Side-chain changes in a minibinder against a beetle E3 ubiquitin-protein ligase

The target, an E3 ubiquitin-protein ligase from Chrysomeloidea, or possibly one domain of it: MFKIKCKKCRNLLFNEDDSKRLLLNAHNLPVTTVPDICETVNDENTLYLNEEHLPSWITLRIEAEKWSKGRINCLHCDSRIGAFDFISGQKCSCRSNILPPVHIIKSKVDLIRLNLLT

The starting design, a 70-residue minibinder: NLLEEELEQLYQDFLAELAAAIAQGASAEEREKVLFKFLKKGMKYRRENPGDPSAKETVERIKKAYEELQ

A model of the two together, with the target as the first chain:
Amino acid sequence: MFKIKCKKCRNLLFNEDDSKRLLLNAHNLPVTTVPDICETVNDENTLYLNEEHLPSWITLRIEAEKWSKGRINCLHCDSRIGAFDFISGQKCSCRSNILPPVHIIKSKVDLIRLNLLT
Amino acid sequence: NLLEEELEQLYQDFLAELAAAIAQGASAEEREKVLFKFLKKGMKYRRENPGDPSAKETVERIKKAYEELQ
Repeated sequence: MFKIKCKKCRNLLFNEDDSKRLLLNAHNLPVTTVPDICETVNDENTLYLNEEHLPSWITLRIEAEKWSKGRINCLHCDSRIGAFDFISGQKCSCRSNILPPVHIIKSKVDLIRLNLLT
Repeated sequence: NLLEEELEQLYQDFLAELAAAIAQGASAEEREKVLFKFLKKGMKYRRENPGDPSAKETVERIKKAYEELQ
């Protein structure tokens, strides 16, 4: 499990209870463990989010844009931390997949792994 | 093939909903909402069915039909 905090203002962005179901890889599959944020297995500076597990502050923003496309800003400091796009289709670098519709920019957040069993 | 049947149904539902909106005097904004609703659904099919061109083709059909019916 992990927390994701805004790098600028340090506020918690995502609840740790749902964190392992929140992340998708570029092929729309759940991420069961959080990789080292300095490691780019798929050469991505991007955390993809599962649209089924978004917090309400993000879903309200998406609804305001009629499920089209827009920016995701930190609730507290309003810095840009990501984006959503439900209607265009960016392909992953392998060209076989359309990327997940919602993402966070890794360099704008801190990803903190939680050790639940120690 | 079930995917092709679902996609054809999606396209027909789009046409029906857009035609109903036009018949009721829908504004440009209201018609655009119909477009976005169905584009979102088509893109979800594309993400869930990698390597199958049918969903891409259906999304393009929706865009083209929308433009022609304005």

The site was made of target loops, with Lys66, Trp67 and Ser68 at one end, Phe86, Ile87 and Gly89 in the middle, and Asn28, Lys91, Asn97, Ile98 and Pro101 at the other end. The binder laid its second helix across them. All structures and binding outcomes here were computed, and none was confirmed by measurement.

Each variant was made from the incumbent, the best design up to that point. Throughout, the changed residues belong to the binder and the partners they touch belong to the target.

The first variant combined Phe36Val, Met43Leu, Lys44Glu and Arg46Asn. Phe36 had rested on the target's Lys66, Ser68 and Ile87, and Met43 on Phe86, Ile87 and Gly89. Lys44 had grazed Glu52, while Arg46 lay against Ile98, near the like-charged Lys91. Predicted binding was much poorer, and the starting design stayed. No reliable pose emerged, but valine may have been too small to replace the ring.

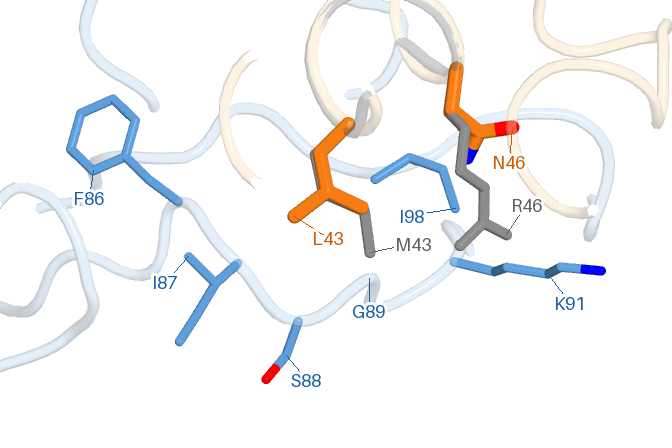
Met43Leu and Arg46Asn overlaid on the earlier pose near Phe86, Ile87, Lys91 and Ile98, with old side chains gray, new ones orange and target residues blue. Each close-up shows one of several predicted models, with close polar atoms joined by dashes; the text counts only contacts that most of the models share.

The binder was next altered by Phe36Asn and Arg47Met, replacing the ring on Ile87 and an arginine that lay against Asn28, Ile98 and Pro101. Its modelled grip loosened, and the variant was dropped. Its placement was uncertain; losing either the aromatic surface or the charge could have mattered.

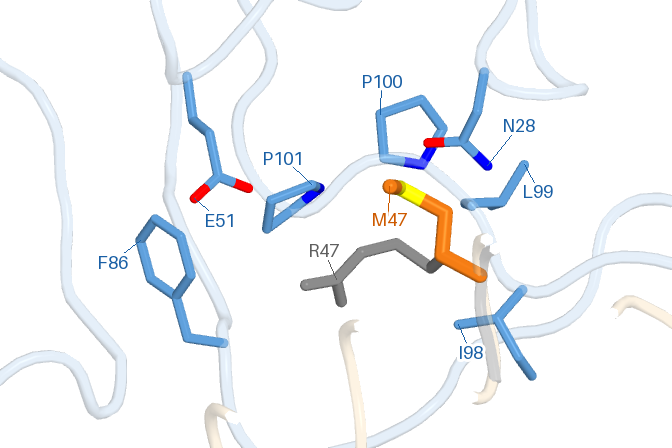
Arg47Met overlaid on the earlier pose near Asn28, Ile98 and Pro101.

Phe36Tyr and Leu39Gly changed two residues that shared the target's Ile87. The predicted association was far weaker than the incumbent's, with no dependable pose. Glycine removes the side chain and destabilizes helices, making it the likelier cause.

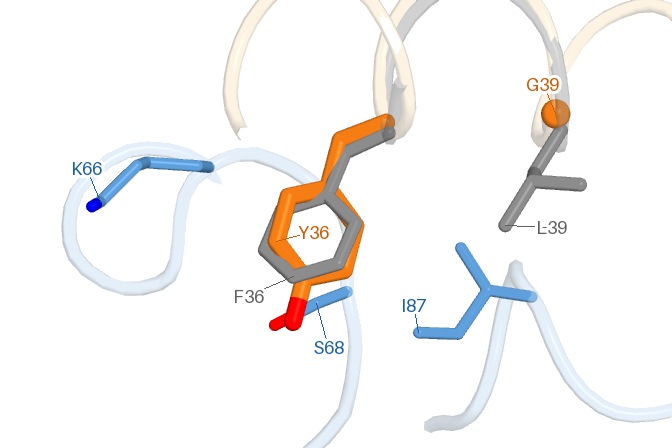
Phe36Tyr and Leu39Gly overlaid on the earlier pose near Lys66, Ser68 and Ile87.

Glu32Asp shortened a residue that only brushed Lys66, and Arg47Lys replaced the arginine on Asn28, Ile98 and Pro101. If tested, this variant would be expected to fall well behind the incumbent. It could not be placed reliably. Both charges were preserved, so side-chain shape or aspartate's poor fit in helices may have counted.

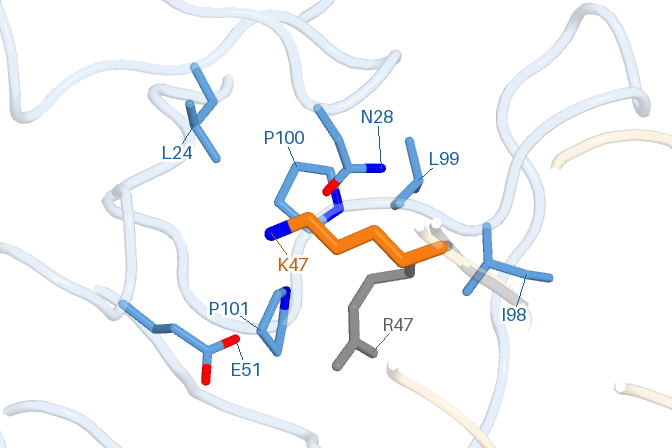
Arg47Lys overlaid on the earlier pose near Asn28, Glu51, Ile98 and Pro101.

Phe36Arg, Met43Arg, Arg46Met and Gly51Ser altered two contacts with Ile87, one with Ile98, and a binder loop glycine that skimmed Ser96. They were expected to weaken the complex greatly and were discarded. No pose was trustworthy, though two new charges around the nonpolar Ile87 were plausibly costly.

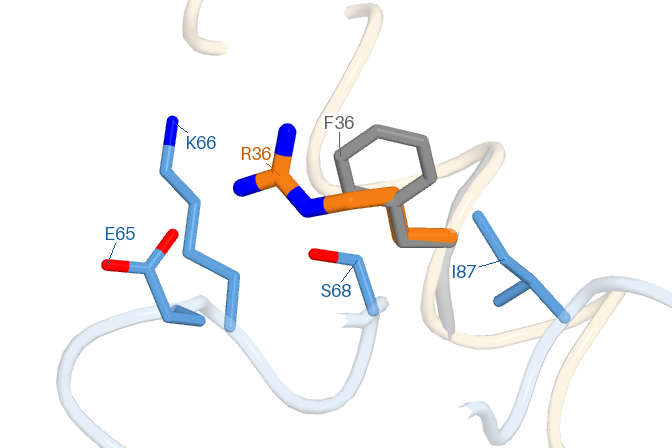
Phe36Arg overlaid on the earlier pose near Lys66, Ser68 and Ile87.

Met43Pro and Pro50Phe replaced the methionine over Phe86, Ile87 and Gly89 and the loop proline against Asn97. In predicted binding, the incumbent held a large advantage. The variant had no settled pose, perhaps because proline, lacking a backbone NH, disrupted the binding helix.

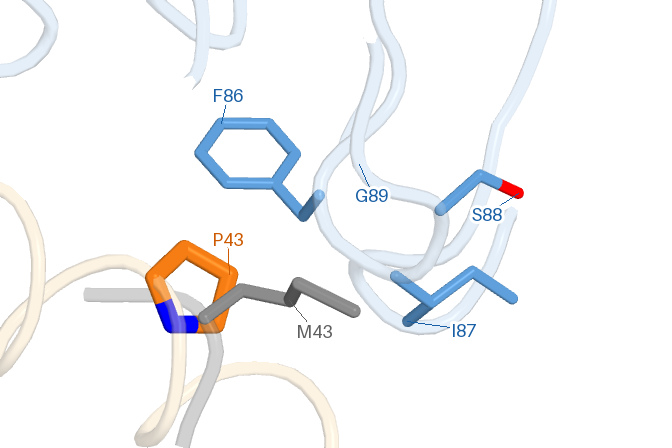
Met43Pro overlaid on the earlier pose near Phe86, Ile87 and Gly89.

Arg46Lys and Arg47Asn exchanged both arginines flanking the target's Ile98. The variant showed much poorer computed binding and was set aside. Its position was unresolved, but asparagine probably lacked the reach of Arg47.

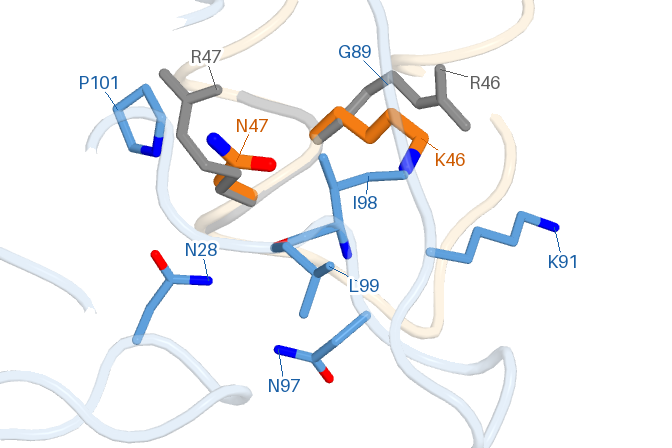
Arg46Lys and Arg47Asn overlaid on the earlier pose near Asn28, Lys91, Ile98 and Pro101.

The binder was then altered by Lys33Glu and Lys40Arg. Lys33 had lain against the target's Lys66, and Lys40 against Trp67 and Phe86. The predicted grip tightened greatly, and this variant became the incumbent. Glu33 kept the contact with Lys66 and added a salt bridge, turning a pairing of like charges into an attraction. Arg40 kept both aromatic partners, which its flat guanidinium group may suit better than lysine's amine. How the gain divided between the changes was unknown.

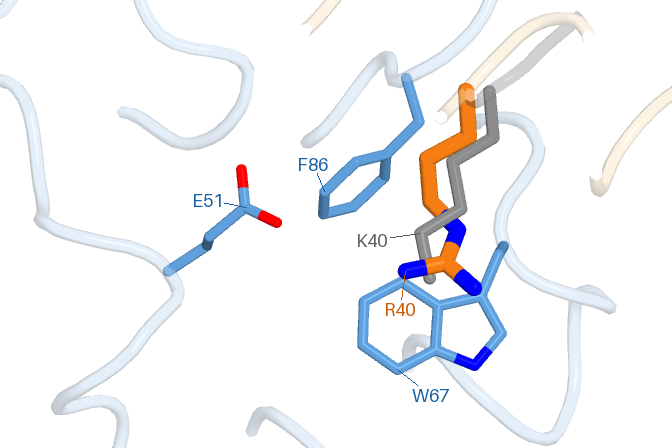
Lys40Arg beside the target's Glu51, Trp67 and Phe86.

Arg40Lys and Met43Pro changed the contact with Trp67 and Phe86 and the methionine now lying on Ile87, Ser88 and Gly89. The modelled association was far weaker than the incumbent's. There was no reliable pose, and a proline within the helix was again the main suspect.

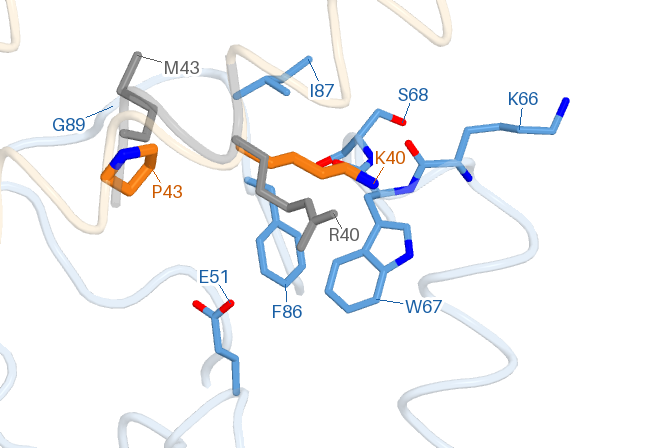
Arg40Lys and Met43Pro overlaid on the earlier pose near Trp67, Phe86 and Ile87.

Glu33Gln neutralized the partner of Lys66, while Arg40Lys changed the residue on Trp67 and Phe86. In a test, this pair would be expected to trail the incumbent. Both new residues still touched their partners, but the salt bridge to Lys66 vanished, as did one between the binder's Lys44 and the target's Glu52. Packing alone apparently did not replace those attractions.

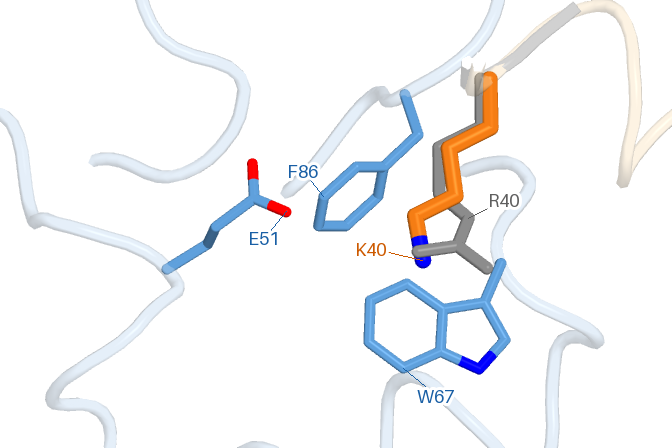
Arg40Lys beside the target's Glu51, Trp67 and Phe86.

Phe36Ile, Arg46Lys, Arg47Leu and Pro50Val came together. Phe36 had covered Ser68 and Ile87, Arg46 touched Ile98, and Pro50 touched Asn97; Arg47 by now had a salt bridge to the target's Glu51 as well as its packing. The changes were predicted to weaken the complex sharply and were not kept. Placement was uncertain, but leucine could not have supplied that bridge.

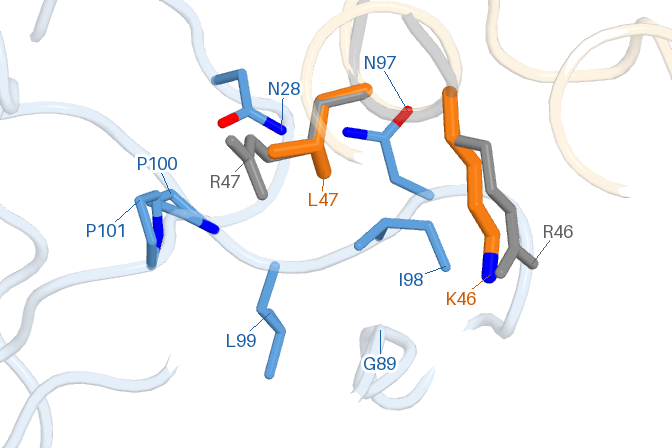
Arg46Lys and Arg47Leu overlaid on the earlier pose near Asn28, Ile98 and Pro101.

Glu33Trp, Leu39Val, Lys44Met and Pro50Gln replaced the residues bridging to Lys66 and Glu52 and those resting on Ile87 and Asn97. The computed comparison strongly favored the incumbent. No dependable pose was found; removing the charges behind both bridges was one plausible reason.

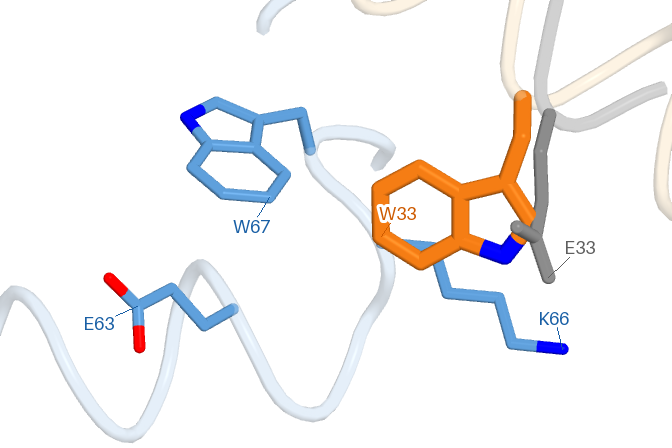
Glu33Trp near the target's Glu63, Lys66 and Trp67.

Arg40Glu and Arg47His replaced the arginine on Trp67 and Phe86 and the one paired with Glu51. This variant showed far poorer predicted binding and was dropped. Its pose was unresolved, but an acid and a mostly neutral histidine probably suited the surroundings of Glu51 badly.

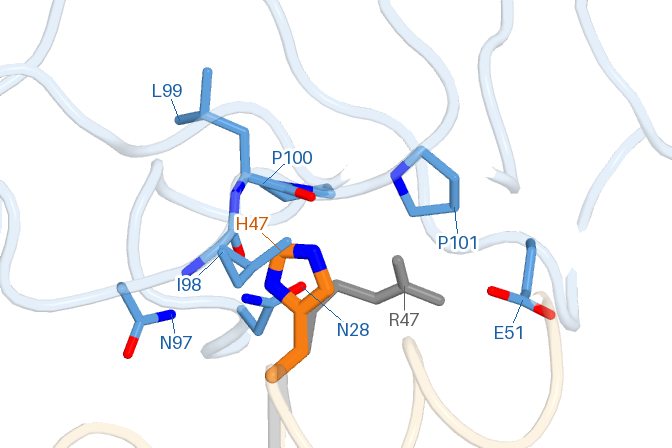
Arg47His overlaid on the earlier pose near Asn28, Glu51 and Ile98.

Glu33Ala, Arg40Lys, Arg46Ala and Pro50Asp altered the contacts with Lys66, the aromatic pair, Ile98 and Asn97, respectively. The modelled grip loosened, and the incumbent stayed. Lys40 and Asp50 kept their partners, but the alanines scarcely reached theirs, and the bridges to Lys66 and Glu52 disappeared. The binder's Met43 traded Gly89 for Phe86 and Ile98, and its Arg47 left Asn28 and gained a hydrogen bond to the Asp85 backbone. These gains apparently did not cover the losses.

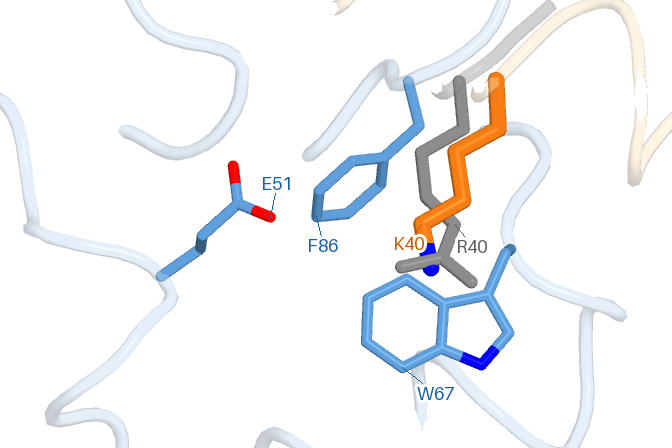
Arg40Lys beside the target's Glu51, Trp67 and Phe86.

Glu33Lys and Arg40Glu reversed the charges facing Lys66 and the Trp67–Phe86 pair. The predicted association was much weaker than the incumbent's, with no reliable pose. Lys33 presumably repelled Lys66, and Glu40 may have been repelled by the target's Glu51.

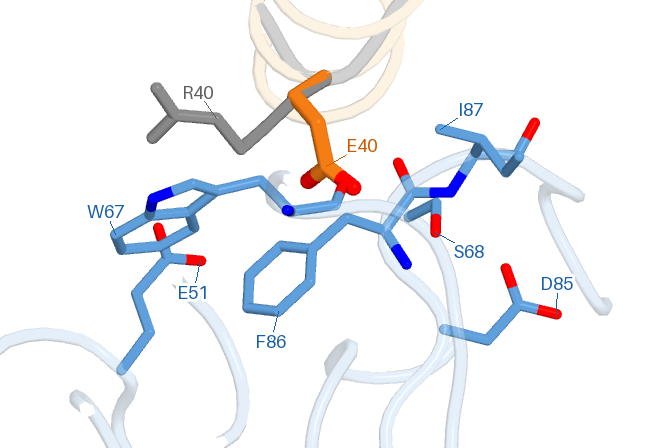
Arg40Glu overlaid on the earlier pose near Glu51, Trp67 and Phe86.

Phe36Tyr and Met43Gln changed the ring on Ser68 and Ile87 and the methionine on Ile87, Ser88 and Gly89. If tested, this variant would be expected to come out ahead, and it became the incumbent. Tyr36 kept the ring's contacts. Gln43 lay against Ile87 and Gly89 and hydrogen-bonded to the Ile87 backbone, although the binder's Pro50 lost Asn97. An amide able to engage exposed loop backbone plausibly helped, but neither change was tried alone. Tyrosine's acceptability here also pointed to Leu39Gly as the earlier liability.

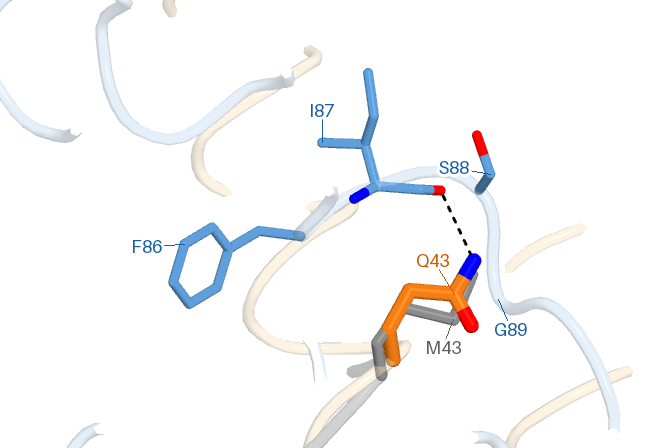
Met43Gln beside the target's Phe86, Ile87, Ser88 and Gly89.

Ala19Lys and Gln24Ala in the first helix came with Ala55Gly and Glu60Asp in the third; none of the old residues touched the target steadily. The set was expected to strengthen the complex and was carried forward. The new residues made no steady contact either. The binder's Lys56 no longer sat near the target's Lys91, perhaps easing repulsion, but the contacts otherwise left the gain unexplained.

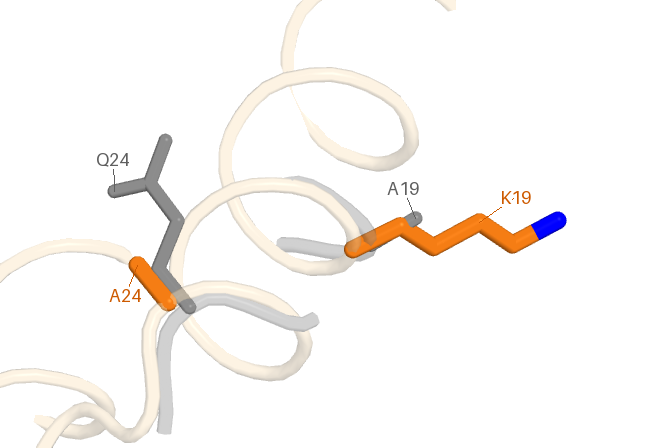
Ala19Lys and Gln24Ala, with no target residue close enough to be drawn.

Arg40Lys and Arg47Gly replaced the arginine on Trp67 and Phe86 and the one spanning Asn28, Glu51, Ile98 and Pro101. Predicted binding heavily favored the incumbent. The variant could not be placed with confidence, probably because glycine gave up all of Arg47's side-chain contacts and loosened the helix.

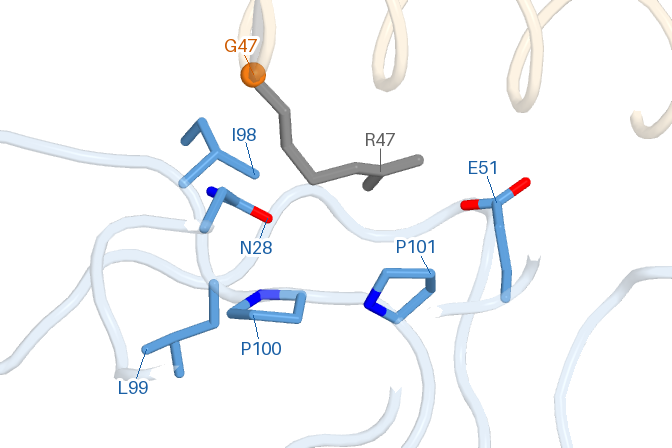
Arg47Gly overlaid on the earlier pose near Asn28, Glu51, Ile98 and Pro101.

The best design carried Ala19Lys, Gln24Ala, Lys33Glu, Phe36Tyr, Lys40Arg, Met43Gln, Ala55Gly and Glu60Asp. It was predicted to bind far better than the start, with a confidently modelled interface.

Its sequence: NLLEEELEQLYQDFLAELKAAIAAGASAEEREEVLYKFLRKGQKYRRENPGDPSGKETVDRIKKAYEELQ

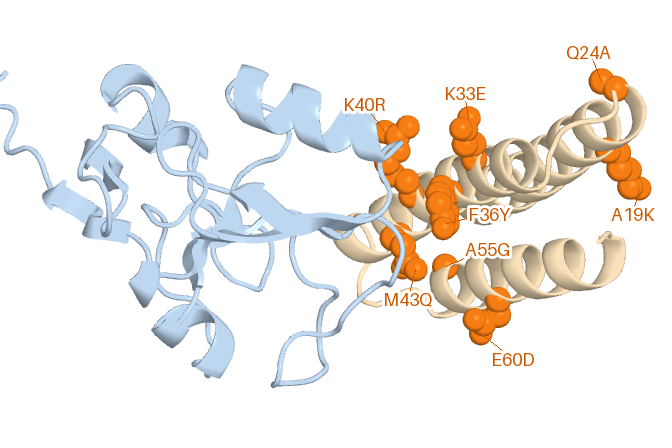
The whole final complex, with the target pale blue, the binder pale orange and the side chains that differ from the start as orange spheres.

For this target, the predictions favored an unbroken helix with charged residues flanking a patch that covered Ile87. At binder position 33 they favored an acid to pair with the target's Lys66, and at 40 an arginine against Trp67 and Phe86. Around Ile87 they favored an aromatic ring at 36, leucine at 39 and a glutamine at 43 able to reach the backbone. At the far end, Arg46 rested on Ile98, while Arg47 covered Asn28, Ile98 and Pro101 and paired with Glu51. Every variant that replaced Arg47, even with lysine, fared worse.

The predictions disfavored proline or glycine in the binding helix, small or charged residues at 36, a positive charge facing Lys66 and an acid at 40. Since every variant combined changes, these preferences remained inferences from groups of substitutions.